# Mutating a minibinder against a Bacteroidales acyltransferase

The binder covered a surface of short strands and connecting loops on an acyltransferase from Bacteroidales. The strands offered aromatic and aliphatic side chains, the loops were rich in glycine and serine, and arginines and lysines lay at the margins. The target sequence may represent just one domain of the enzyme.

Target sequence: MGDIIIGDYTHVTSRVKLVGPVTLGNYVTIGSGAQITGLTHNYMDINRPIAKQGVTPNRTVVEDDVWIGGNSCINQGITIGTHCIIASGSVVTKSVPPYSVVGGNPARILKQYDFDKKEWVKVQKK

Starting binder, 91 residues: MKSKKEIIEEGLGYMDRFFKAEYELLMQFLEEDDEDYDEIVRQVKKAIKSMVKDDSLLYYSILKSQGIDISKEEFENMVKDIMGDFMKILN

Here is the predicted structure of the unmutated complex.
């Protein structure tokens, strides 16, 4: 239900909050104060307080070789693809494809590796 | 045998190196002509500055709970000595 799976060579530093279900792969570094959550609160019954409606698990997965900057917040049900960097202080509300650099609140992709060009390219703000 | 001061300095040194590594890793990918460069850099600096503060306060609390006799003023001076140059970059 609220399980936490952590791969090899992964560093979880101080004040990190992991609220399962969460999977962290290998070679993941999570900066201080980051929060990664795999649950959401139920809210649909307007006749009861949200706090009394329970939670729904929605696993968050951090794949191999990811750096999550400190004080970042990763929402439930998020997959962060391999070889990504999450800038410190970001709020990640959508899954992140592999080989990406994201930042902001809400986070957006700032750079992505282009396999045809074999280089990191800027991703324009929408 | 390590002195009280040396033990505290080792912990602060580790924090300094870790925070610098996080800052430097991200700054590799940001260029001054990127859209939102100033906003993202400000966000990163603010986040790391907050991490320095919160982790230092946690460390001080741990030292006090272990009975180590150090005043808050003395500890804050050690933080400035070890992390001060990096903290200037974050401003």
């Amino acid at each position: 239900m609220g399980d936490i799976i952590i791969g090899d060579y992964t560093h979880v530093t101080s004040r990190v909050k992991l609220v399962g279900p969460v999977t962290l792969g290998n070679y993941v570094t999570i900066g201080s104060g980051a929060q990664i959550t795999g649950l959401t609160h139920n809210y649909m019954d307007i006749n009861r307080p949200i706090a009394k409606q329970g939670v729904t698990p929605n696993r968050t997965v951090v794949e191999d070789d990811v750096w999550i900057g400190g004080n970042s917040c990763i929402n439930q049900g998020i997959t962060i693809g391999t070889h990504c960097i999450i800038a410190s202080g970001s709020v990640v509300t959508k899954s992140v494809p592999p080989y990406s650099v994201v930042g902001g609140n809400p986070a957006r992709i700032l750079k992505q590796y282009d396999f045809d060009k074999k280089e990191w390219v800027k991703v324009q703000k929408k | 045998m390590k002195s009280k001061k040396e033990i505290i300095e080792e912990g602060l040194g580790y924090m300094d190196r870790f925070f610098k590594a996080e800052y430097e890793l991200l700054m590799q990918f940001l260029e001054e002509d990127d859209e939102d460069y100033d906003e993202i850099v400000r966000q990163v600096k603010k986040a790391i500055k907050s991490m320095v503060k919160d982790d230092s306060l946690l460390y001080y609390s741990i030292l006090k709970s272990q009975g180590i006799d150090i005043s808050k003023e003395e500890f804050e001076n050690m933080v400035k000595d070890i992390m001060g140059d990096f903290m200037k970059i974050l401003n």

All structures and outcomes described here were predicted by computation, and none was measured. The binder met the target through its first two helices and the loop between them. Each variant was made from the running best, initially the starting design, and compared with it.

## F18V + E22K + D55T

In the first helix, binder F18 rested against target T13, T29, G31 and W67, while E22 touched target W67 and G69 and hydrogen-bonded to S88 and the G70 backbone. In the second helix, D55 bonded to target S14 and S32 and formed a salt bridge with R15.

The combination was predicted to be severely damaging, and the variant could not be placed reliably on the target. Losing an aromatic ring, reversing a charge and removing another could each have contributed.

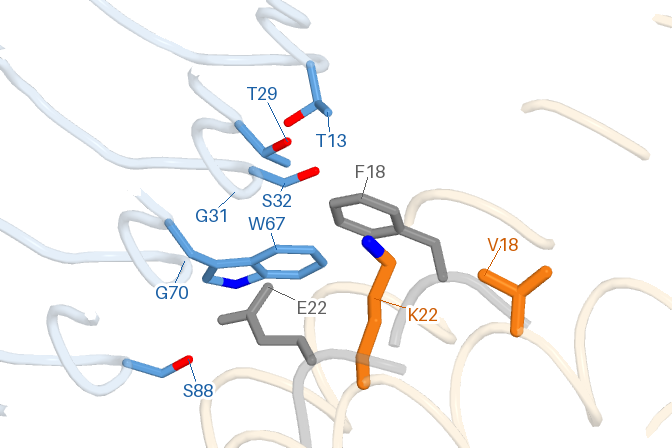
Binder E22K and F18V near target T13, T29, W67, G70 and S88, with old side chains in gray, new ones in orange and target residues in blue. Dashes in these pictures mark polar contacts in a single prediction; the text goes by what most predictions agree on, which may be fewer bonds.

## V44Y

Binder V44, in the second helix, only grazed target A87 and S88. With tyrosine there, computed binding went down, and the complex became uncertain. A light contact need not mean spare room: the ring was probably too bulky for this gap.

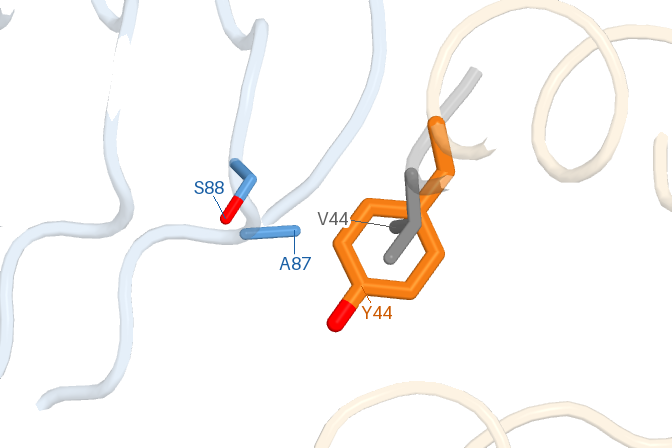
Binder V44Y beside target A87 and S88.

## E22D + A47R + M51L

Binder E22 reached the target's G70 backbone and S88. On the second helix, A47 touched target S88 and made a backbone hydrogen bond to N71, and M51 lay against target S32 and G70.

This variant ranked far worse, with no dependable binding arrangement. Shortened reach, added bulk or new branching might have disturbed the fit against these loops, but their effects could not be separated.

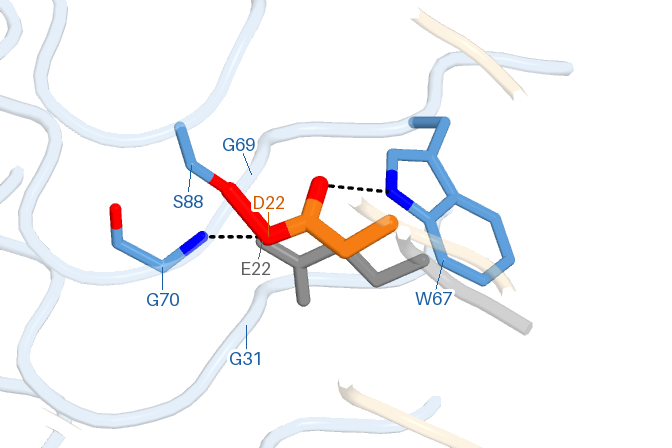
Binder E22D near target W67, G69, G70 and S88.

## D55W

Here only binder D55 changed, the partner of target S14, R15 and S32. Computed binding fell sharply, and the model no longer settled on a complex. Tryptophan has neither the charge nor the compact shape of aspartate, which likely suited this pair of serines and their neighbouring arginine.

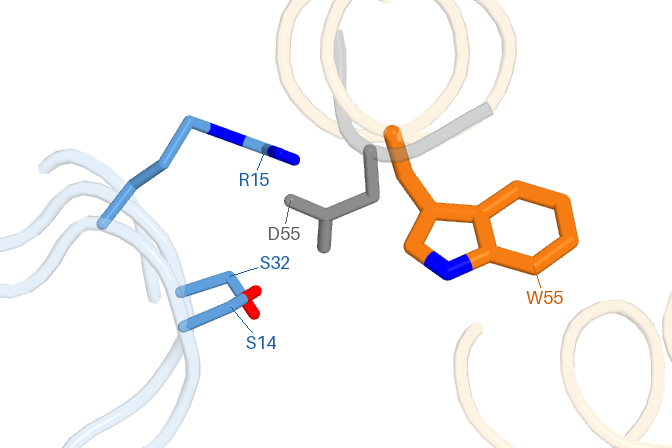
Binder D55W with target S14, R15 and S32.

## E31Q + I40V + D55S

From the binder's loop, E31 formed salt bridges with target K111 and K122. Second-helix I40 leaned on target L110, and D55 held the S14, R15 and S32 cluster.

Together the mutations were predicted to be strongly damaging, leaving the binder's position unresolved. Even a small polar serine cannot supply the charge of D55, although neutralizing E31 or trimming I40 may also have mattered.

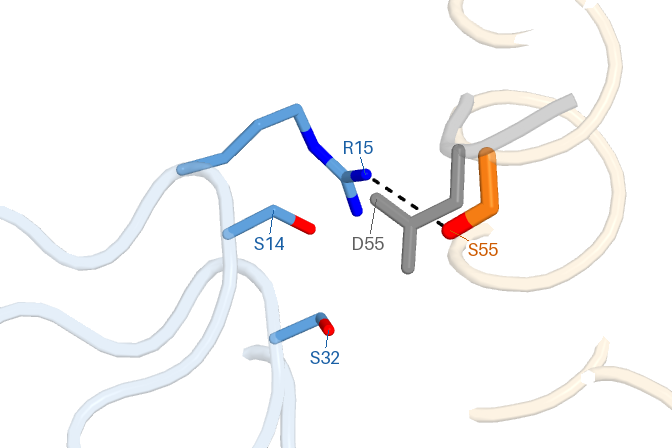
Binder D55S with target S14, R15 and S32.

## M51L

Binder M51, lying over target S32 and G70, was now replaced on its own. The leucine variant ranked worse and gave no trustworthy placement. Both residues are hydrophobic, so shape was the likelier cause: an unbranched, flexible methionine may follow a glycine loop more closely.

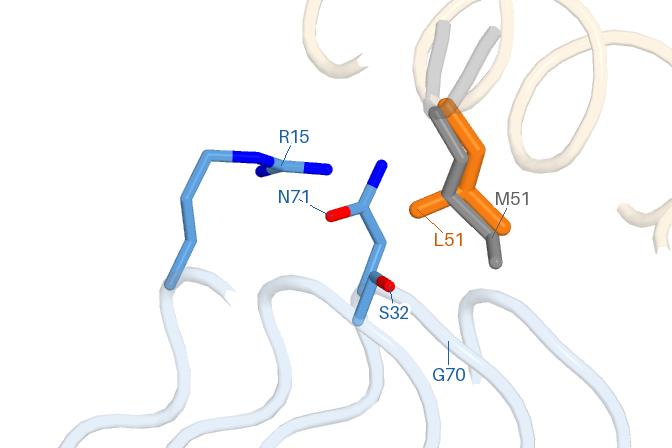
Binder M51L near target R15, S32, G70 and N71.

## L26M + V44Y + D54T

Binder L26, in the first helix, contacted target A87, and V44 brushed A87 and S88. Further along the second helix, D54 was salt-bridged to target R15.

Computed binding dropped steeply, and no convincing complex emerged. V44Y had already been unfavorable alone, so the result said little about the other mutations.

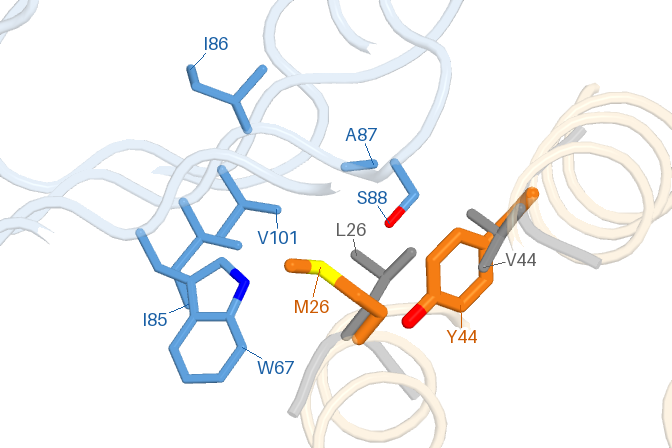
Binder L26M and V44Y near target I85, A87, S88 and V101.

## L25M + D33W + D54Y

First-helix L25 of the binder sat against target W67 and I85. Loop residue D33 paired with target K122, and D54 with target R15.

The variant ranked worse, and its contacts could not be assigned with confidence. Trading acids for aromatics beside positive target residues was a plausible cost, though L25M could have shared responsibility.

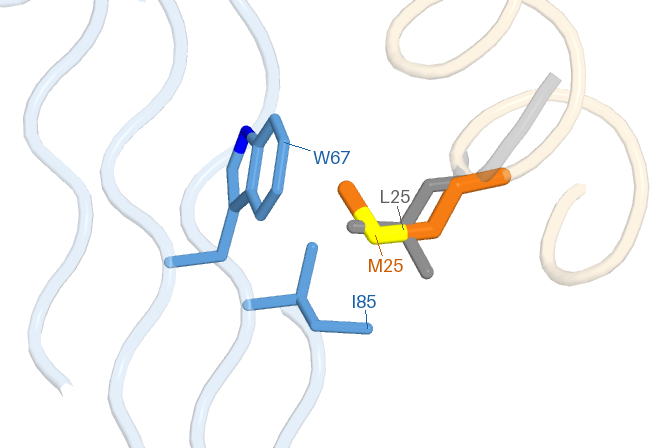
Binder L25M against target W67 and I85.

## L26I

Binder L26, which touched target A87, was exchanged for its isomer. The mutation was predicted to be highly advantageous, and this variant became the running best.

I26 contacted both A87 and S88 of the target, and binder E22 gained a hydrogen bond to target W67. Moving the branch closer to the backbone may have seated the first helix more snugly.

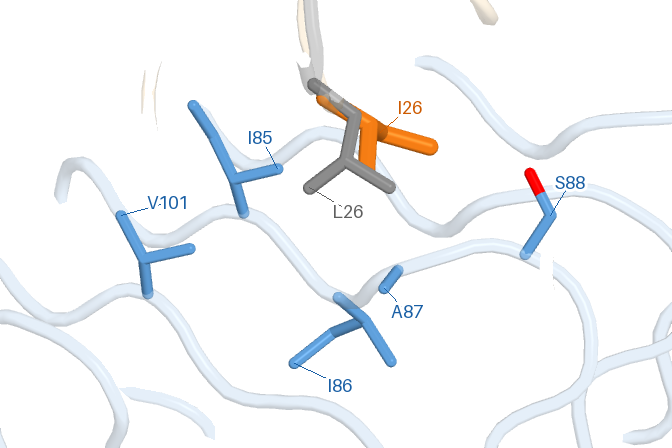
Binder L26I near target I85, A87, S88 and V101.

## D33A

In the new running best, binder D33 still formed a salt bridge with target K122. Alanine in its place brought computed binding down.

A33 had no lasting contact with the target. Binder Y37 picked up target L110 and K122, but E31 lost target K111 and E22 lost its hydrogen bond to target W67. The cost may have come from this wider rearrangement as much as from the missing charge.

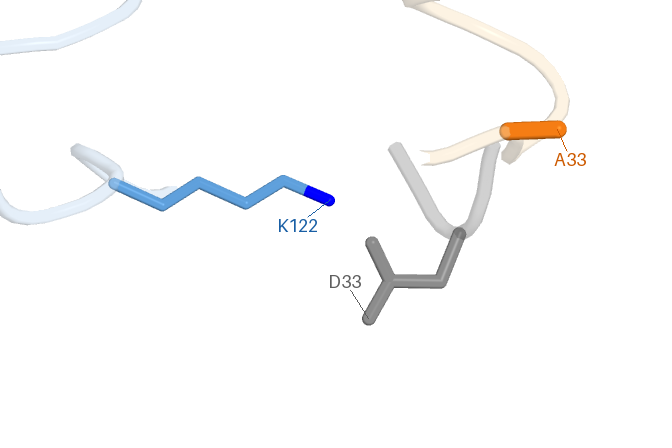
Binder D33A near target K122.

## E22D + I40F + L58F

Binder E22 hydrogen-bonded to target W67, S88 and the G70 backbone, and touched G69. I40 rested on target L110, while second-helix L58 skimmed target S14 and R15.

This combination ranked much worse. F40 spread across target G103, G104, R108 and L110, and F58 met S14. D22 kept W67 and S88 but no longer reached G69 or G70, while binder F18 lost target T29 and I26 lost target S88. The shorter acid may have loosened the first helix, though it was never tested alone.

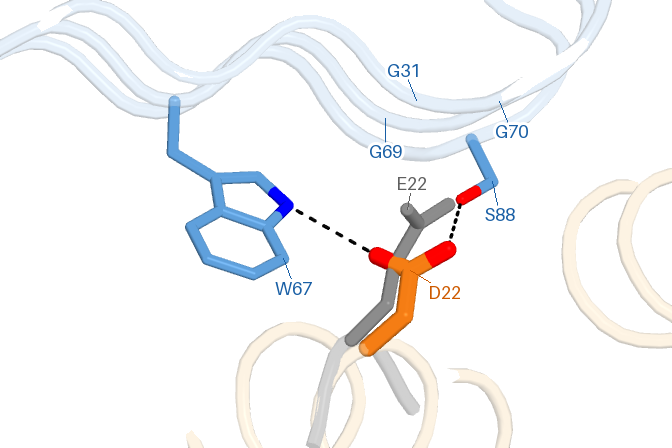
Binder E22D near target W67, G69, G70 and S88.

## Q43T

From the second helix, binder Q43 hydrogen-bonded to target S90 and the backbones of S88 and G104, and lay against G89 and G104. Threonine was predicted to be tolerated, ranking about the same, and was not carried forward.

T43 retained only a contact with target G89. The glutamine's bonds apparently added little net benefit, perhaps because water could satisfy the same groups.

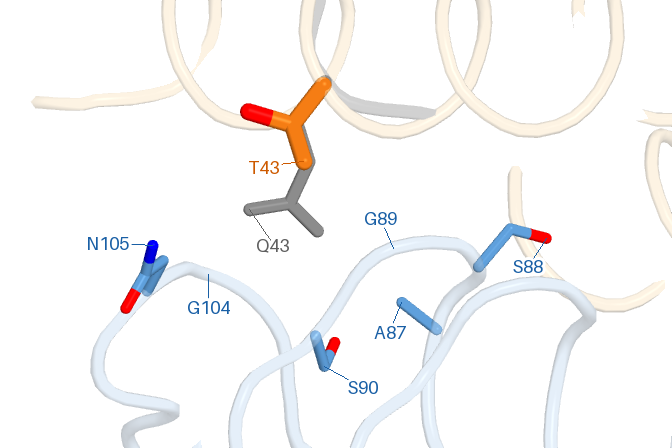
Binder Q43T near target S88, G89, S90 and G104.

## M51H

In the running best, binder M51 covered target G70. Histidine there was predicted to be very damaging, and the binder lacked a well-defined position. As with leucine, the replacement probably could not match methionine's slim, pliable shape, and a polar ring may have added a burial cost.

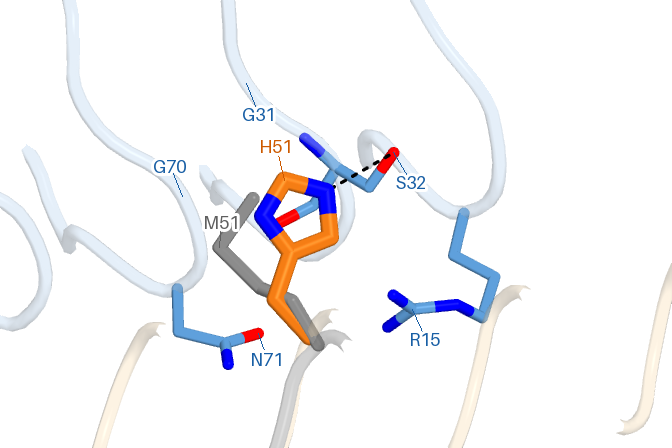
Binder M51H near target R15, S32, G70 and N71.

## F29L

At the end of the first helix, binder F29 contacted target I85, V101, K111 and W120. Computed binding went down with leucine.

L29 kept I85 and V101 and made a backbone hydrogen bond to K111, but lost W120. Further away, binder F18 lost target T29, G31 and W67. Leucine's particular shape may have shifted the helix at the expense of that aromatic contact.

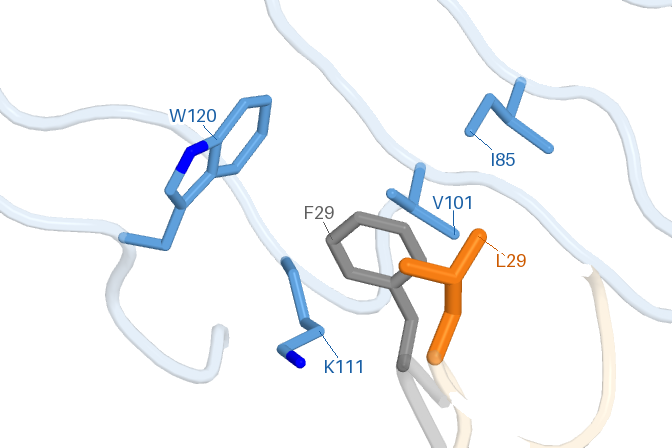
Binder F29L with target I85, V101, K111 and W120.

## F29A

The same binder phenylalanine, lying among target I85, V101, K111 and W120, was next cut back to alanine. This variant ranked better and took over as the running best, carrying L26I + F29A.

A29 touched only target V101 and made a backbone hydrogen bond to K111. Binder D34 switched from target K122 to R108, and F18 kept its contacts. Since leucine had ranked worse, size alone did not explain the gain; alanine may have let the helix settle without disturbing F18.

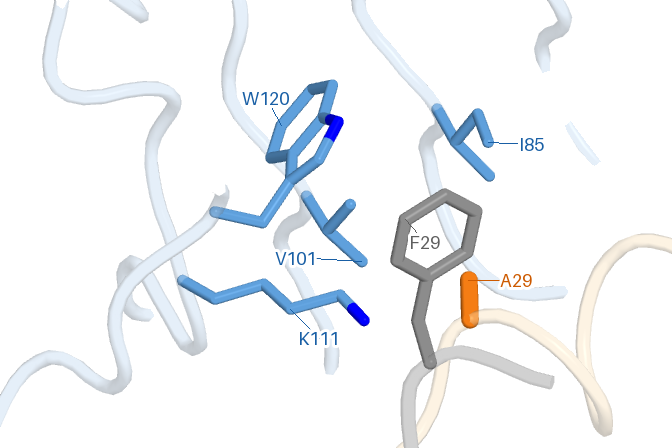
Binder F29A with target I85, V101, K111 and W120.

## L58Y

Binder L58 now lay against target R15. Tyrosine was predicted to be damaging, so the running best stood.

Y58 touched both S14 and R15 of the target, but in and near the binder's loop, D33 no longer nestled against target K122, nor D36 against K125. These small shifts did not clearly explain the decline.

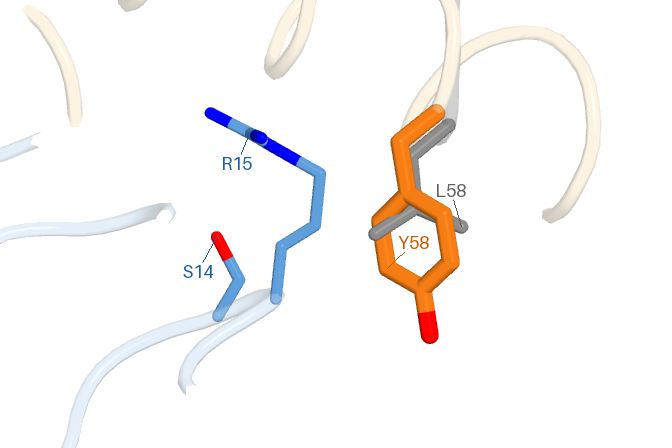
Binder L58Y beside target S14 and R15.

## E32A + I48H + L58Y

Binder E32, in the loop, had no persistent target partner. On the second helix, I48 touched target S88 and L58 touched R15. With all three replaced, computed binding went up, giving a new running best.

A32 stayed clear of the target, H48 hydrogen-bonded to target S88, and Y58 covered S14 and R15. Binder E22 gave up its bond to S88, while D34 and D36 replaced D33 as salt-bridge partners of target K122. Because L58Y alone had ranked worse, the gain probably came from I48H, E32A or the combination.

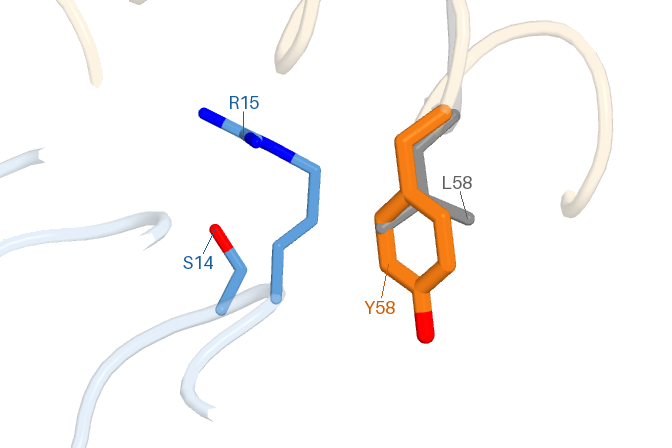
Binder L58Y beside target S14 and R15.

## What this target wants from a binder

The overall best design carried L26I + F29A + E32A + I48H + L58Y. It ranked far better than the start, with a confidently predicted interface.

Final binder: MKSKKEIIEEGLGYMDRFFKAEYELIMQALEADDEDYDEIVRQVKKAHKSMVKDDSLYYYSILKSQGIDISKEEFENMVKDIMGDFMKILN

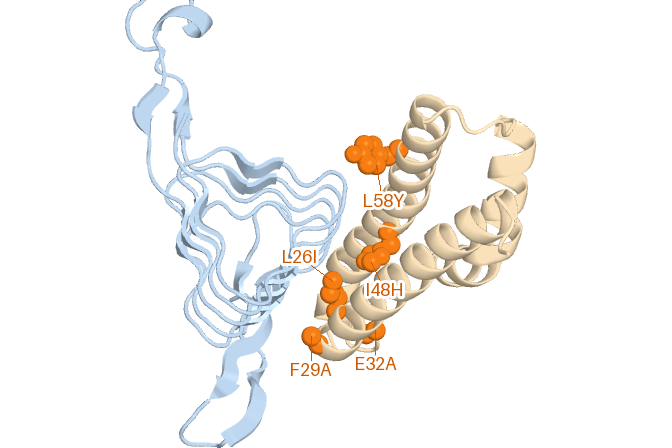
The final complex, with the target in pale blue, the binder in pale orange and side chains that differ from the start as orange spheres.

On the binder's first helix, the predictions favored isoleucine at 26 against target A87 and S88, and alanine at 29 beside target V101. Binder F18, E22 and L25 surrounded target W67 with an aromatic ring, a long acid and an aliphatic chain. Keeping them appeared prudent, although none was mutated alone.

On the second helix, the predictions favored flexible methionine at 51 over target G70, compact valine at 44, and aspartate at 55 among target S14, R15 and S32. Binder position 43 accepted either glutamine or threonine. Histidine at 48 offered a hydrogen bond to target S88, but it and tyrosine at 58 were supported only as part of a combination. Acids in and near the binder's loop complemented target K111 and K122, with the exact pairings shifting between variants.

The predictions argued against bulky rings at binder positions 44 and 55, leucine or histidine at 51, leucine at 29, and D33A or L58Y as lone mutations. Added contacts did not reliably raise computed binding, and the clearest gains came from reshaping or shrinking a hydrophobic side chain.